# Nanobody variants against a TfoX C-terminal domain-containing protein

The target is a TfoX C-terminal domain-containing protein from Planctomycetota, possibly just one domain of it. The site is a largely helical surface with a nonpolar patch bordered by charged residues and loops. All structures and binding effects are computed, and none is measured.

Target sequence: MPDDCTPIAQLRNLGVACERDLNAVQIYTLGDIKELGIEKTFEVLMLGRIARGARHRNGGGTTFNAVYLYALYGAVHDIDWRAIPDVKKSRFKELTARMRKEHGS

Starting nanobody: QVQLVESGGGLVQAGGSLRLSCAASGITFSILSMGWYRQAPGKERELVAGIIIKYDVTYYADSVKGRFTISRDNAKNTVYLQMNSLKPEDTAVYYCAAILQRNPDKPYWGQGTQVTVSS

Structure prediction before any mutation:
């Protein structure tokens, strides 16, 4: 089980690209994710990518992909993102659909 | 129509400080972020710093981390960029930008303010 000081790229489901995006918005460790919460961390990650200029490479249509939320959930619970509970996947899909509407997709 | 007005630029010696301000007016839609970009002659416009409004989360280019601080004043729709330990490499036109939640692909830009750092 990773501890709260574990850097993002050492967590299950997450890698160096995700770490750079999260570090850019001052989220550095598993403990930071736990303190902010999975859903807020996801929204901050997506908004940070939009605000920092990902707009030239990734338009709004793919920005709030529920798979990133699965990955964050699994990172916190040390579960492969493909294997998170179906009830969580359903809730996350609804949440990300709402966020896409809220943020102009 | 959204308007962004920058102020606070000027000439300063290396190691010095400047504070830029950007006042936003005419806002009819939710703002996703406000921030600062800069463009030196012969170079592309690059990110300096910004704030994600919903969460008050700041972000910075690596080249300015620890030297520049972005902040905002909710009451005045204004963002500030405190620039400390300035280097000649910071010389550029600094542009305020607002990214609206509804159409994030089309930022609004200010007219820019010149910052010149002499050695």
């Amino acid at each position: 089980m990773p501890d709260d000081c574990t850097p993002i790229a050492q967590l299950r489901n997450l890698g160096v690209a995700c770490e750079r995006d999260l570090n850019a918005v001052q989220i550095y460790t598993l403990g930071d994710i736990k303190e902010l919460g999975i859903e807020k961390t996801f929204e901050v990650l997506m908004l940070g990518r939009i605000a920092r200029g990902a707009r030239h490479r990734n338009g709004g249509g793919t920005t709030f992909n529920a798979v990133y939320l699965y990955a964050l959930y699994g990172a916190v619970h040390d579960i492969d993102w493909r294997a998170i509970p179906d009830v969580k996947k359903s809730r996350f899909k609804e949440l990300t659909a709402r966020m896409r509407k809220e943020h102009g997709s | 129509q959204v308007q962004l007005v920058e102020s606070g630029g000027g000439l300063v010696q290396a190691g010095g400080s400047l504070r830029l301000s950007c006042a936003a007016s005419g806002i009819t839609f939710s703002i996703l972020s406000m921030g600062w970009y800069r463009q030196a002659p012969g170079k592309e416009r690059e990110l300096v710093a910004g704030i994600i409004i919903k969460y008050d989360v700041t972000y910075y280019a690596d080249s300015v981390k620890g030297r520049f601080t972005i902040s905002r004043d909710n009451a005045k729709n204004t963002v500030y960029l405190q620039m400390n330990s300035l280097k000649p490499e910071d010389t550029a036109v600094y542009y305020c930008a607002a990214i609206l939640q509804r159409n994030p692909d089309k930022p609004y830009w200010g007219q820019g303010t010149q910052v010149t750092v002499s050695s």

Numbering is sequential along each chain. In the nanobody's second binding loop (CDR2), Ile52, Tyr55, Val57 and Tyr59 pack against the target helices, while Lys54 forms salt bridges with target Glu43 and Glu102. Leu32 in CDR1 touches target Leu47, and Gln101 in CDR3 hydrogen-bonds to target Glu102 and His103.

Mutations are always in the nanobody. Each variant is built on and compared with the template, the best design so far, which stays in place unless a replacement is stated.

## 1. Lys54→Arg, Tyr59→Asp, Asp105→His

Predicted affinity falls sharply with these three mutations. Asp59 pairs with target Arg52 but gives up the tyrosine's packing on target Ala51, and Arg54 keeps only the salt bridge to target Glu43. The pose shifts, and new contacts from His105 in CDR3 to target Ile50 and Thr62 apparently do not compensate.

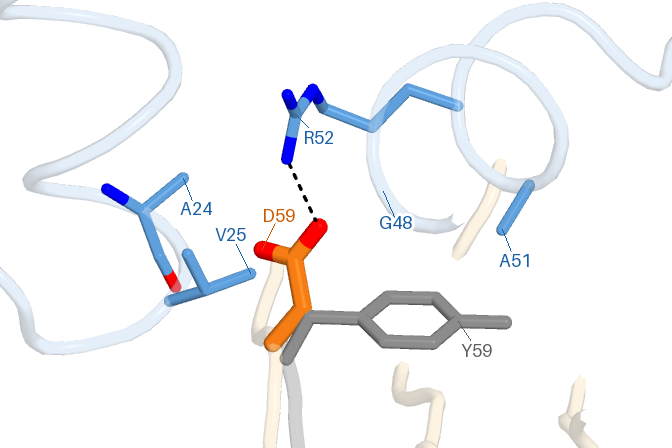
Tyr59→Asp near target Ala24, Val25, Ala51 and Arg52, with the old side chain gray, the new one orange and target residues blue. These views use one predicted model apiece and draw its polar contacts as dashes; only those that persist from model to model count as bonds in the text.

## 2. Lys54→Asn, Thr58→Ser

Computed binding goes down for this pair. Ser58 still hydrogen-bonds to target Gln26, through backbone, but the short, neutral Asn54 loses both salt bridges, a plausible cost beside two glutamates.

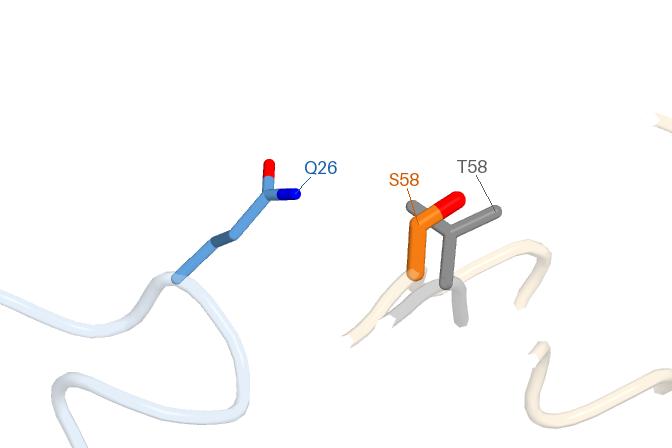
Thr58→Ser beside target Gln26.

## 3. Ile52→Thr, Val57→Leu, Tyr59→Leu

The modelled interface deteriorates severely, and no reliable pose emerges. All three original residues pack on target helices, Val57 against target Val25 and Val44. Changing their shapes together probably spoils the fit.

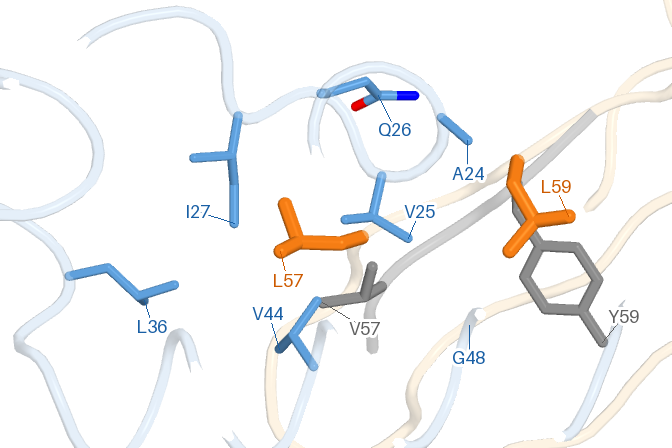
Tyr59→Leu and Val57→Leu near target Ala24, Val25 and Val44.

## 4. Lys106→Arg, Pro107→Leu

These CDR3 mutations lower predicted affinity. Neither position holds a steady contact before or after, yet the pose shifts and Lys54 loses its salt bridge to target Glu102. Removing the rigid proline may act indirectly, through loop shape.

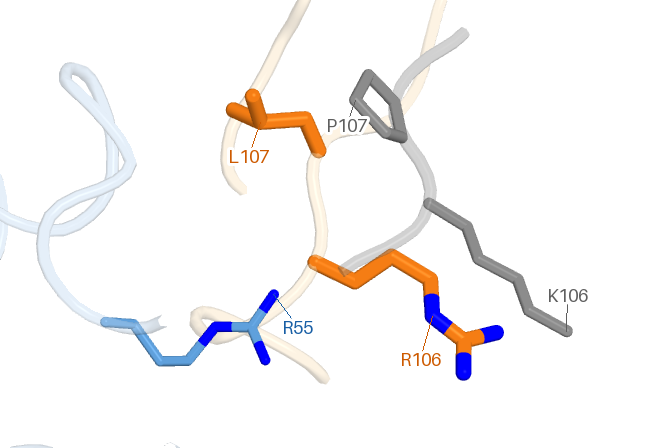
Pro107→Leu and Lys106→Arg with target Arg55.

## 5. Tyr55→Gly, Ile99→Asp

Here computed binding goes down. Glycine erases the ring's packing on target Lys40, Glu43, Val44 and Leu47, along with its hydrogen bond to that glutamate. The nanobody adopts a different pose, with Asp99 in CDR3 against target Ala24, whereas the isoleucine lay on target Ala51.

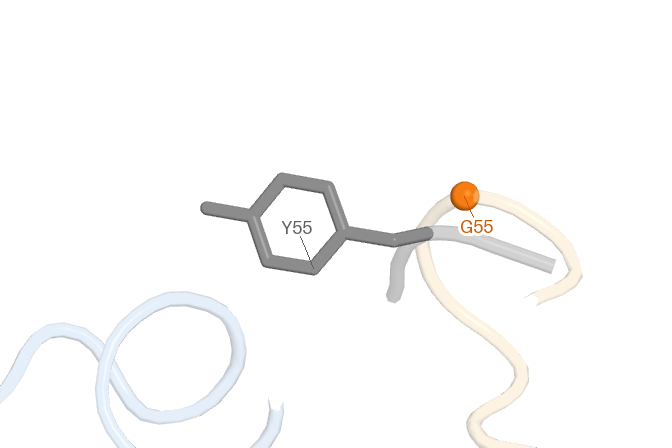
Tyr55→Gly, with the old nanobody laid onto the new pose.

## 6. Thr58→Asn, Gln101→Asn

The modelled interface deteriorates with the two asparagines. Asn58 retains a backbone hydrogen bond to target Gln26. The shorter Asn101 keeps hold of target His103 and trades target Glu102 for a backbone bond to target Gly104. These modest changes do not clearly explain the decline.

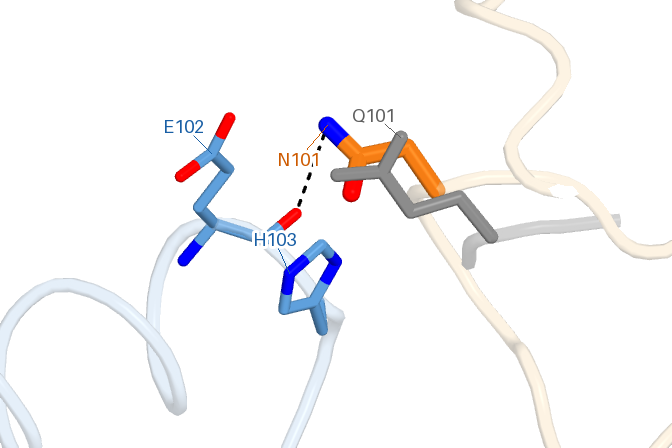
Gln101→Asn beside target Glu102 and His103.

## 7. Leu32→Phe, Ile52→Pro

Computed binding goes down steeply, leaving the pose uncertain. Both original side chains rest on target Leu47. Phenylalanine may crowd that patch, while proline may distort the CDR2 backbone.

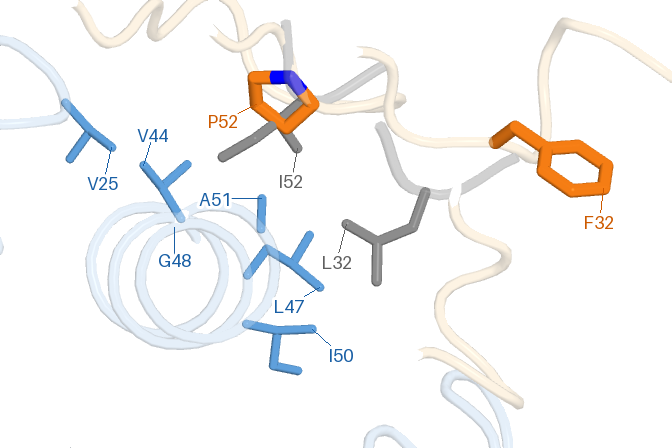
Ile52→Pro and Leu32→Phe near target Leu47, Ile50 and Ala51, with the variant laid onto the earlier pose.

## 8. Ile53→Val, Gln101→Asn, Lys106→Arg

Predicted affinity rises, and this variant becomes the template. Asn101 packs on and hydrogen-bonds to target His103 but lets go of target Glu102. Positions 53 and 106 have no steady contacts before or after, so the contacts leave the gain unexplained. Asn101 and Arg106 each appeared in a poorer variant, suggesting that accompanying mutations matter.

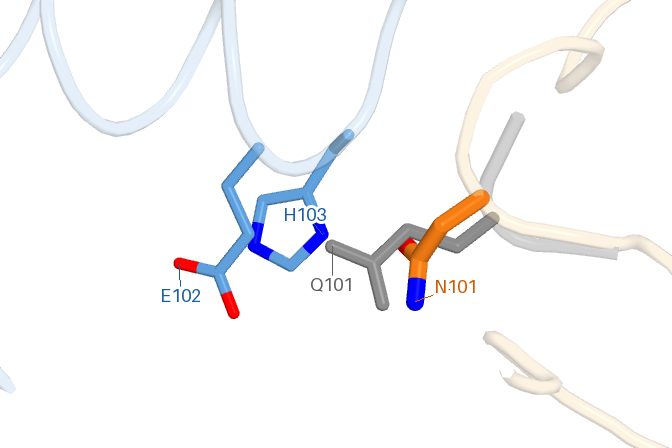
Gln101→Asn next to target Glu102 and His103.

## 9. Lys54→Ser, Thr58→Pro, Arg102→Gly

The modelled interface improves, and all three mutations are carried forward. Ser54 forfeits both salt bridges, so these are not indispensable. Pro58 preserves the backbone hydrogen bond to target Gln26, Gly102 replaces an arginine that only grazed the target, and Ile52 gains packing on target Gly48. Proline might stiffen CDR2 and glycine relax CDR3, but neither effect is isolated.

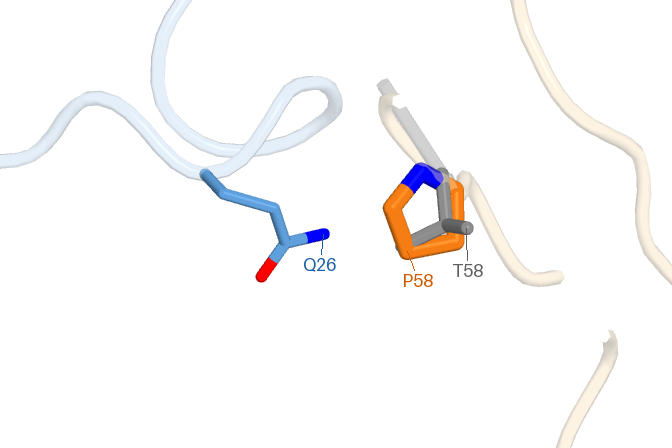
Thr58→Pro beside target Gln26.

## 10. Ile52→Trp, Tyr59→Phe

Predicted affinity falls steeply, with no dependable placement of the nanobody. Tryptophan is probably too large for the space against target Leu47 and Gly48. Phe59 removes only a hydroxyl from the ring that lay on target Ala51 and Arg52, but its share of the loss is unknown.

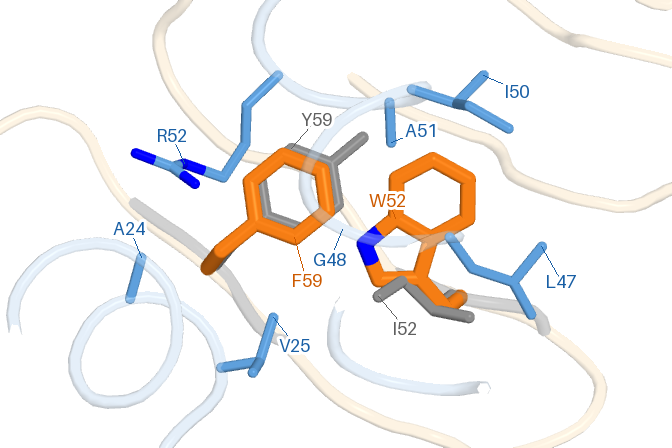
Ile52→Trp and Tyr59→Phe near target Leu47, Gly48, Ala51 and Arg52, with the variant laid onto the earlier pose.

## 11. Leu32→Asp, Pro104→Gln, Asp105→Glu

With this trio, computed binding goes down markedly. Asp32 gains a hydrogen bond to target His103 but leaves target Ile50 and puts a charge against the nonpolar target Leu47, a likely penalty. Gln104 loses the proline's packing on target His103 and, like Glu105, only brushes target Gly104. CDR2 packing also thins.

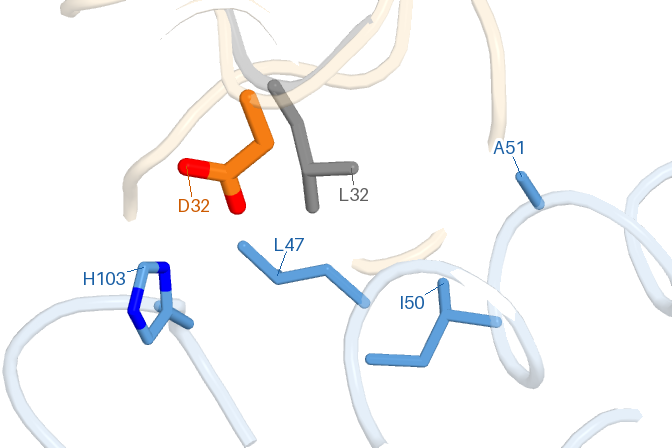
Leu32→Asp among target Leu47, Ile50, Ala51 and His103.

## 12. Ser33→Asp, Tyr59→Glu, Gly102→Gln

The modelled interface deteriorates greatly. Asp33 in CDR1 and Glu59 both form salt bridges with target Arg55, while Gln102 finds no steady partner. Position 59 no longer covers target Ala51, and Pro58 loses its bond to target Gln26. As in variant 1, charge pairing seems a poor substitute for aromatic packing.

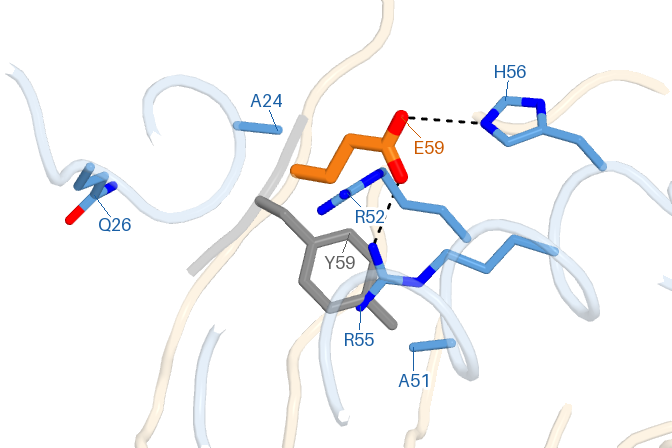
Tyr59→Glu near target Ala51, Arg52, Arg55 and His56.

## 13. Ser33→Tyr, Ile99→Val, Gly102→Glu

These mutations sharply lower predicted affinity, and the pose is unresolved. Tyrosine adds bulk where serine just reached target Ala51, and valine shortens the side chain packed on that same alanine. The new glutamate may also be repelled by target Glu102.

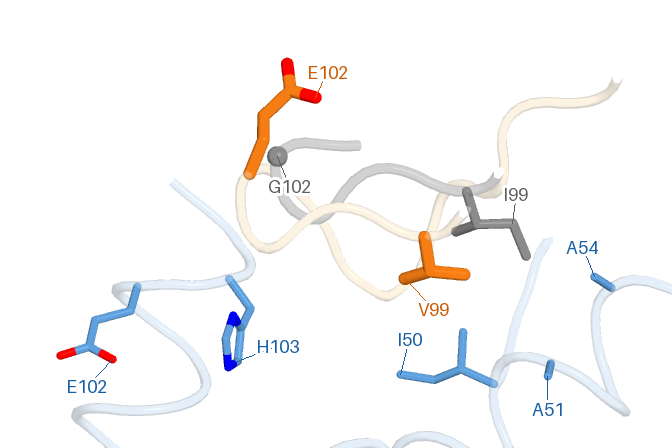
Gly102→Glu and Ile99→Val near target Ile50, Ala51, Glu102 and His103.

## 14. Tyr59→Val, Asp105→Phe

A large fall in predicted affinity follows, without a credible pose. Valine is unlikely to span target Ala51 and Arg52 as the ring does. Phe105 adds hydrophobic bulk at a position that had no steady contact.

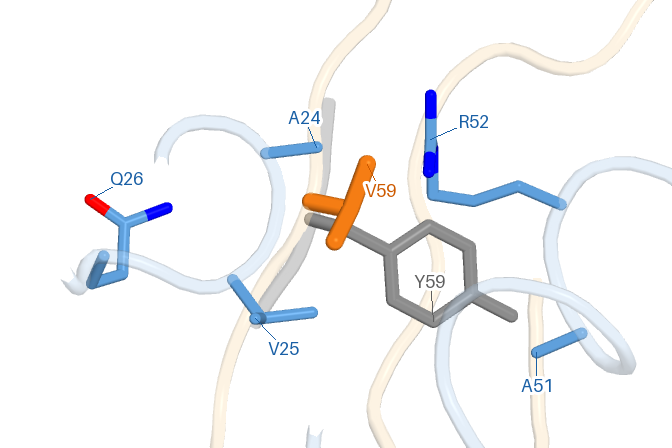
Tyr59→Val near target Ala51 and Arg52, with the variant laid onto the earlier pose.

## 15. Tyr55→Asn, Gly102→Asp

Computed binding goes far down, and the complex cannot be modelled with confidence. Asparagine can hydrogen-bond but lacks the broad surface that tyrosine lays along the target helix from Lys40 to Leu47. Asp102 introduces a charge where glycine sat close to target His103.

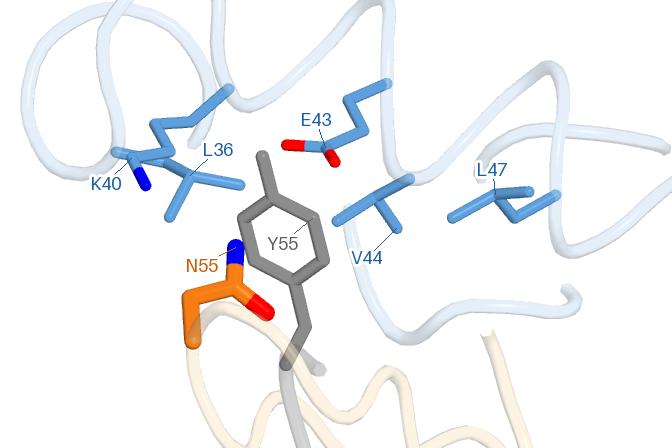
Tyr55→Asn near target Lys40, Glu43, Val44 and Leu47.

## 16. Pro58→Thr, Asn101→Gln, Gly102→Arg

Restoring these three starting residues sharply lowers predicted affinity and leaves no trustworthy pose. They were tolerated in the starting design, which had Lys54. With Ser54, the interface may depend more on the template's arrangement around target Gln26 and His103.

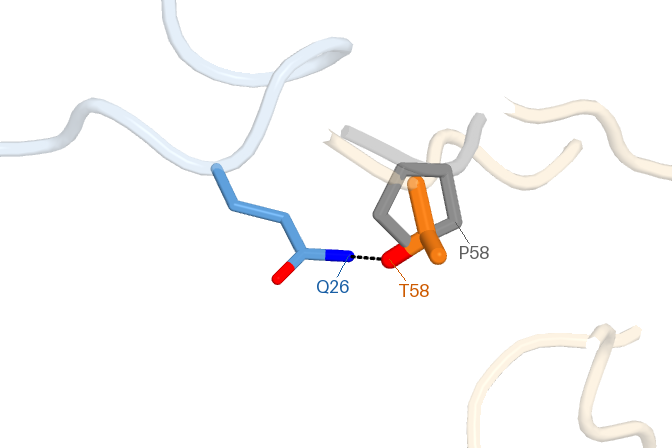
Pro58→Thr beside target Gln26.

## 17. Ser54→Lys, Pro107→Arg

Computed binding goes up, making this variant the new template. Lys54 recovers its salt bridges to target Glu43 and Glu102. Arg107 hydrogen-bonds to the backbone of target Ile50 and Ala51, which neither proline nor leucine did, and Ile99 and Pro104 gain packing on target Ile50. Either mutation, or both, could account for the gain.

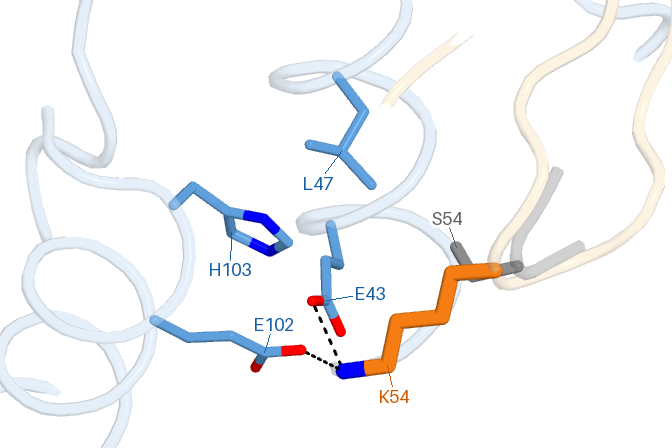
Ser54→Lys near target Glu43, Leu47, Glu102 and His103.

## 18. Ser33→Asp, Tyr55→Phe, Asp105→Gln

The modelled interface deteriorates substantially. Phe55 keeps the ring's packing but cannot hydrogen-bond to target Glu43. Gln105 loses the salt bridge that Asp105 makes with target Arg55 in this template, and Arg107 loses its bond to target Ile50. Asp33 meanwhile presses a charge against the nonpolar target Ala51.

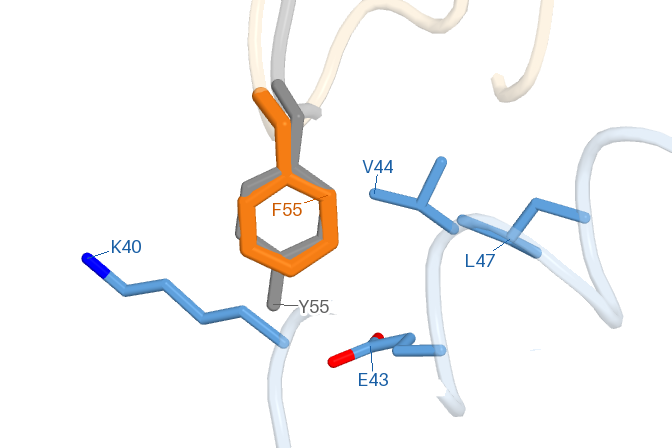
Tyr55→Phe against target Lys40, Glu43, Val44 and Leu47.

## 19. Pro58→Val, Tyr59→Lys, Gly102→His

Predicted affinity falls heavily, and no convincing pose remains. Lysine replaces the ring with a positive charge near target Arg52, a likely mismatch. Valine and histidine may disturb the backbone hydrogen bonds that Pro58 and Gly102 make with target Gln26 and His103, respectively.

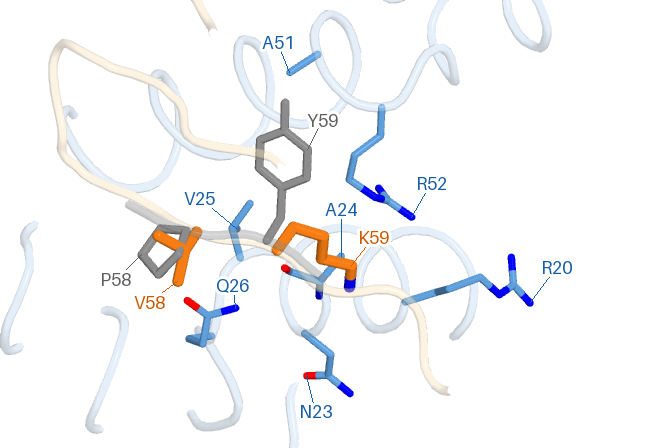
Tyr59→Lys and Pro58→Val near target Gln26, Ala51 and Arg52, with the variant laid onto the earlier pose.

## Final design and target preferences

Variant 17 is the best overall, with a confidently modelled interface and predicted affinity far above that of the start. It carries Ile53→Val, Thr58→Pro, Gln101→Asn, Arg102→Gly, Lys106→Arg and Pro107→Arg.

Final nanobody: QVQLVESGGGLVQAGGSLRLSCAASGITFSILSMGWYRQAPGKERELVAGIIVKYDVPYYADSVKGRFTISRDNAKNTVYLQMNSLKPEDTAVYYCAAILNGNPDRRYWGQGTQVTVSS

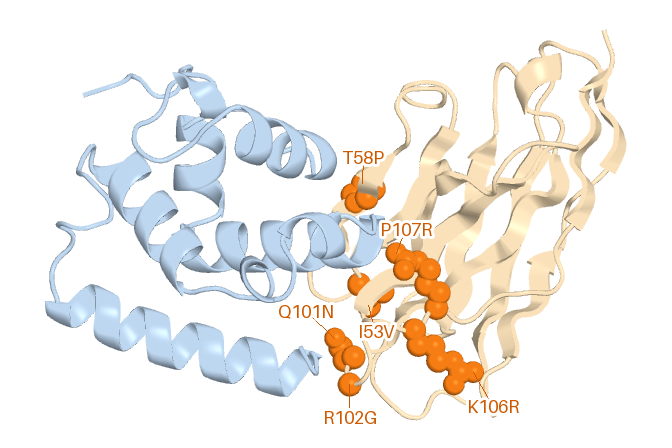
The final complex, with the target pale blue, the nanobody pale orange and side chains that differ from the start as orange spheres.

Every variant combines mutations, so preferences at single positions are inferences. The predictions favor aliphatic side chains at nanobody positions 32, 52, 57 and 99, covering target Val25, Val44, Leu47, Ile50 and Ala51. They also favor tyrosine at 55, for packing and a hydrogen bond to target Glu43, and at 59, across target Ala51 and Arg52.

Around this core, the favored nanobody residues are Lys54 facing target Glu43 and Glu102, Asp105 facing target Arg55, and Arg107 reaching the backbone of target Ile50 and Ala51. Pro58 suits the contact with target Gln26, and Asn101 and Gly102 suit target His103.

The predictions argue against replacing either tyrosine, reshaping Ile52, enlarging Ser33 or Gly102, and placing acidic side chains on the nonpolar patch, even when they gain salt bridges.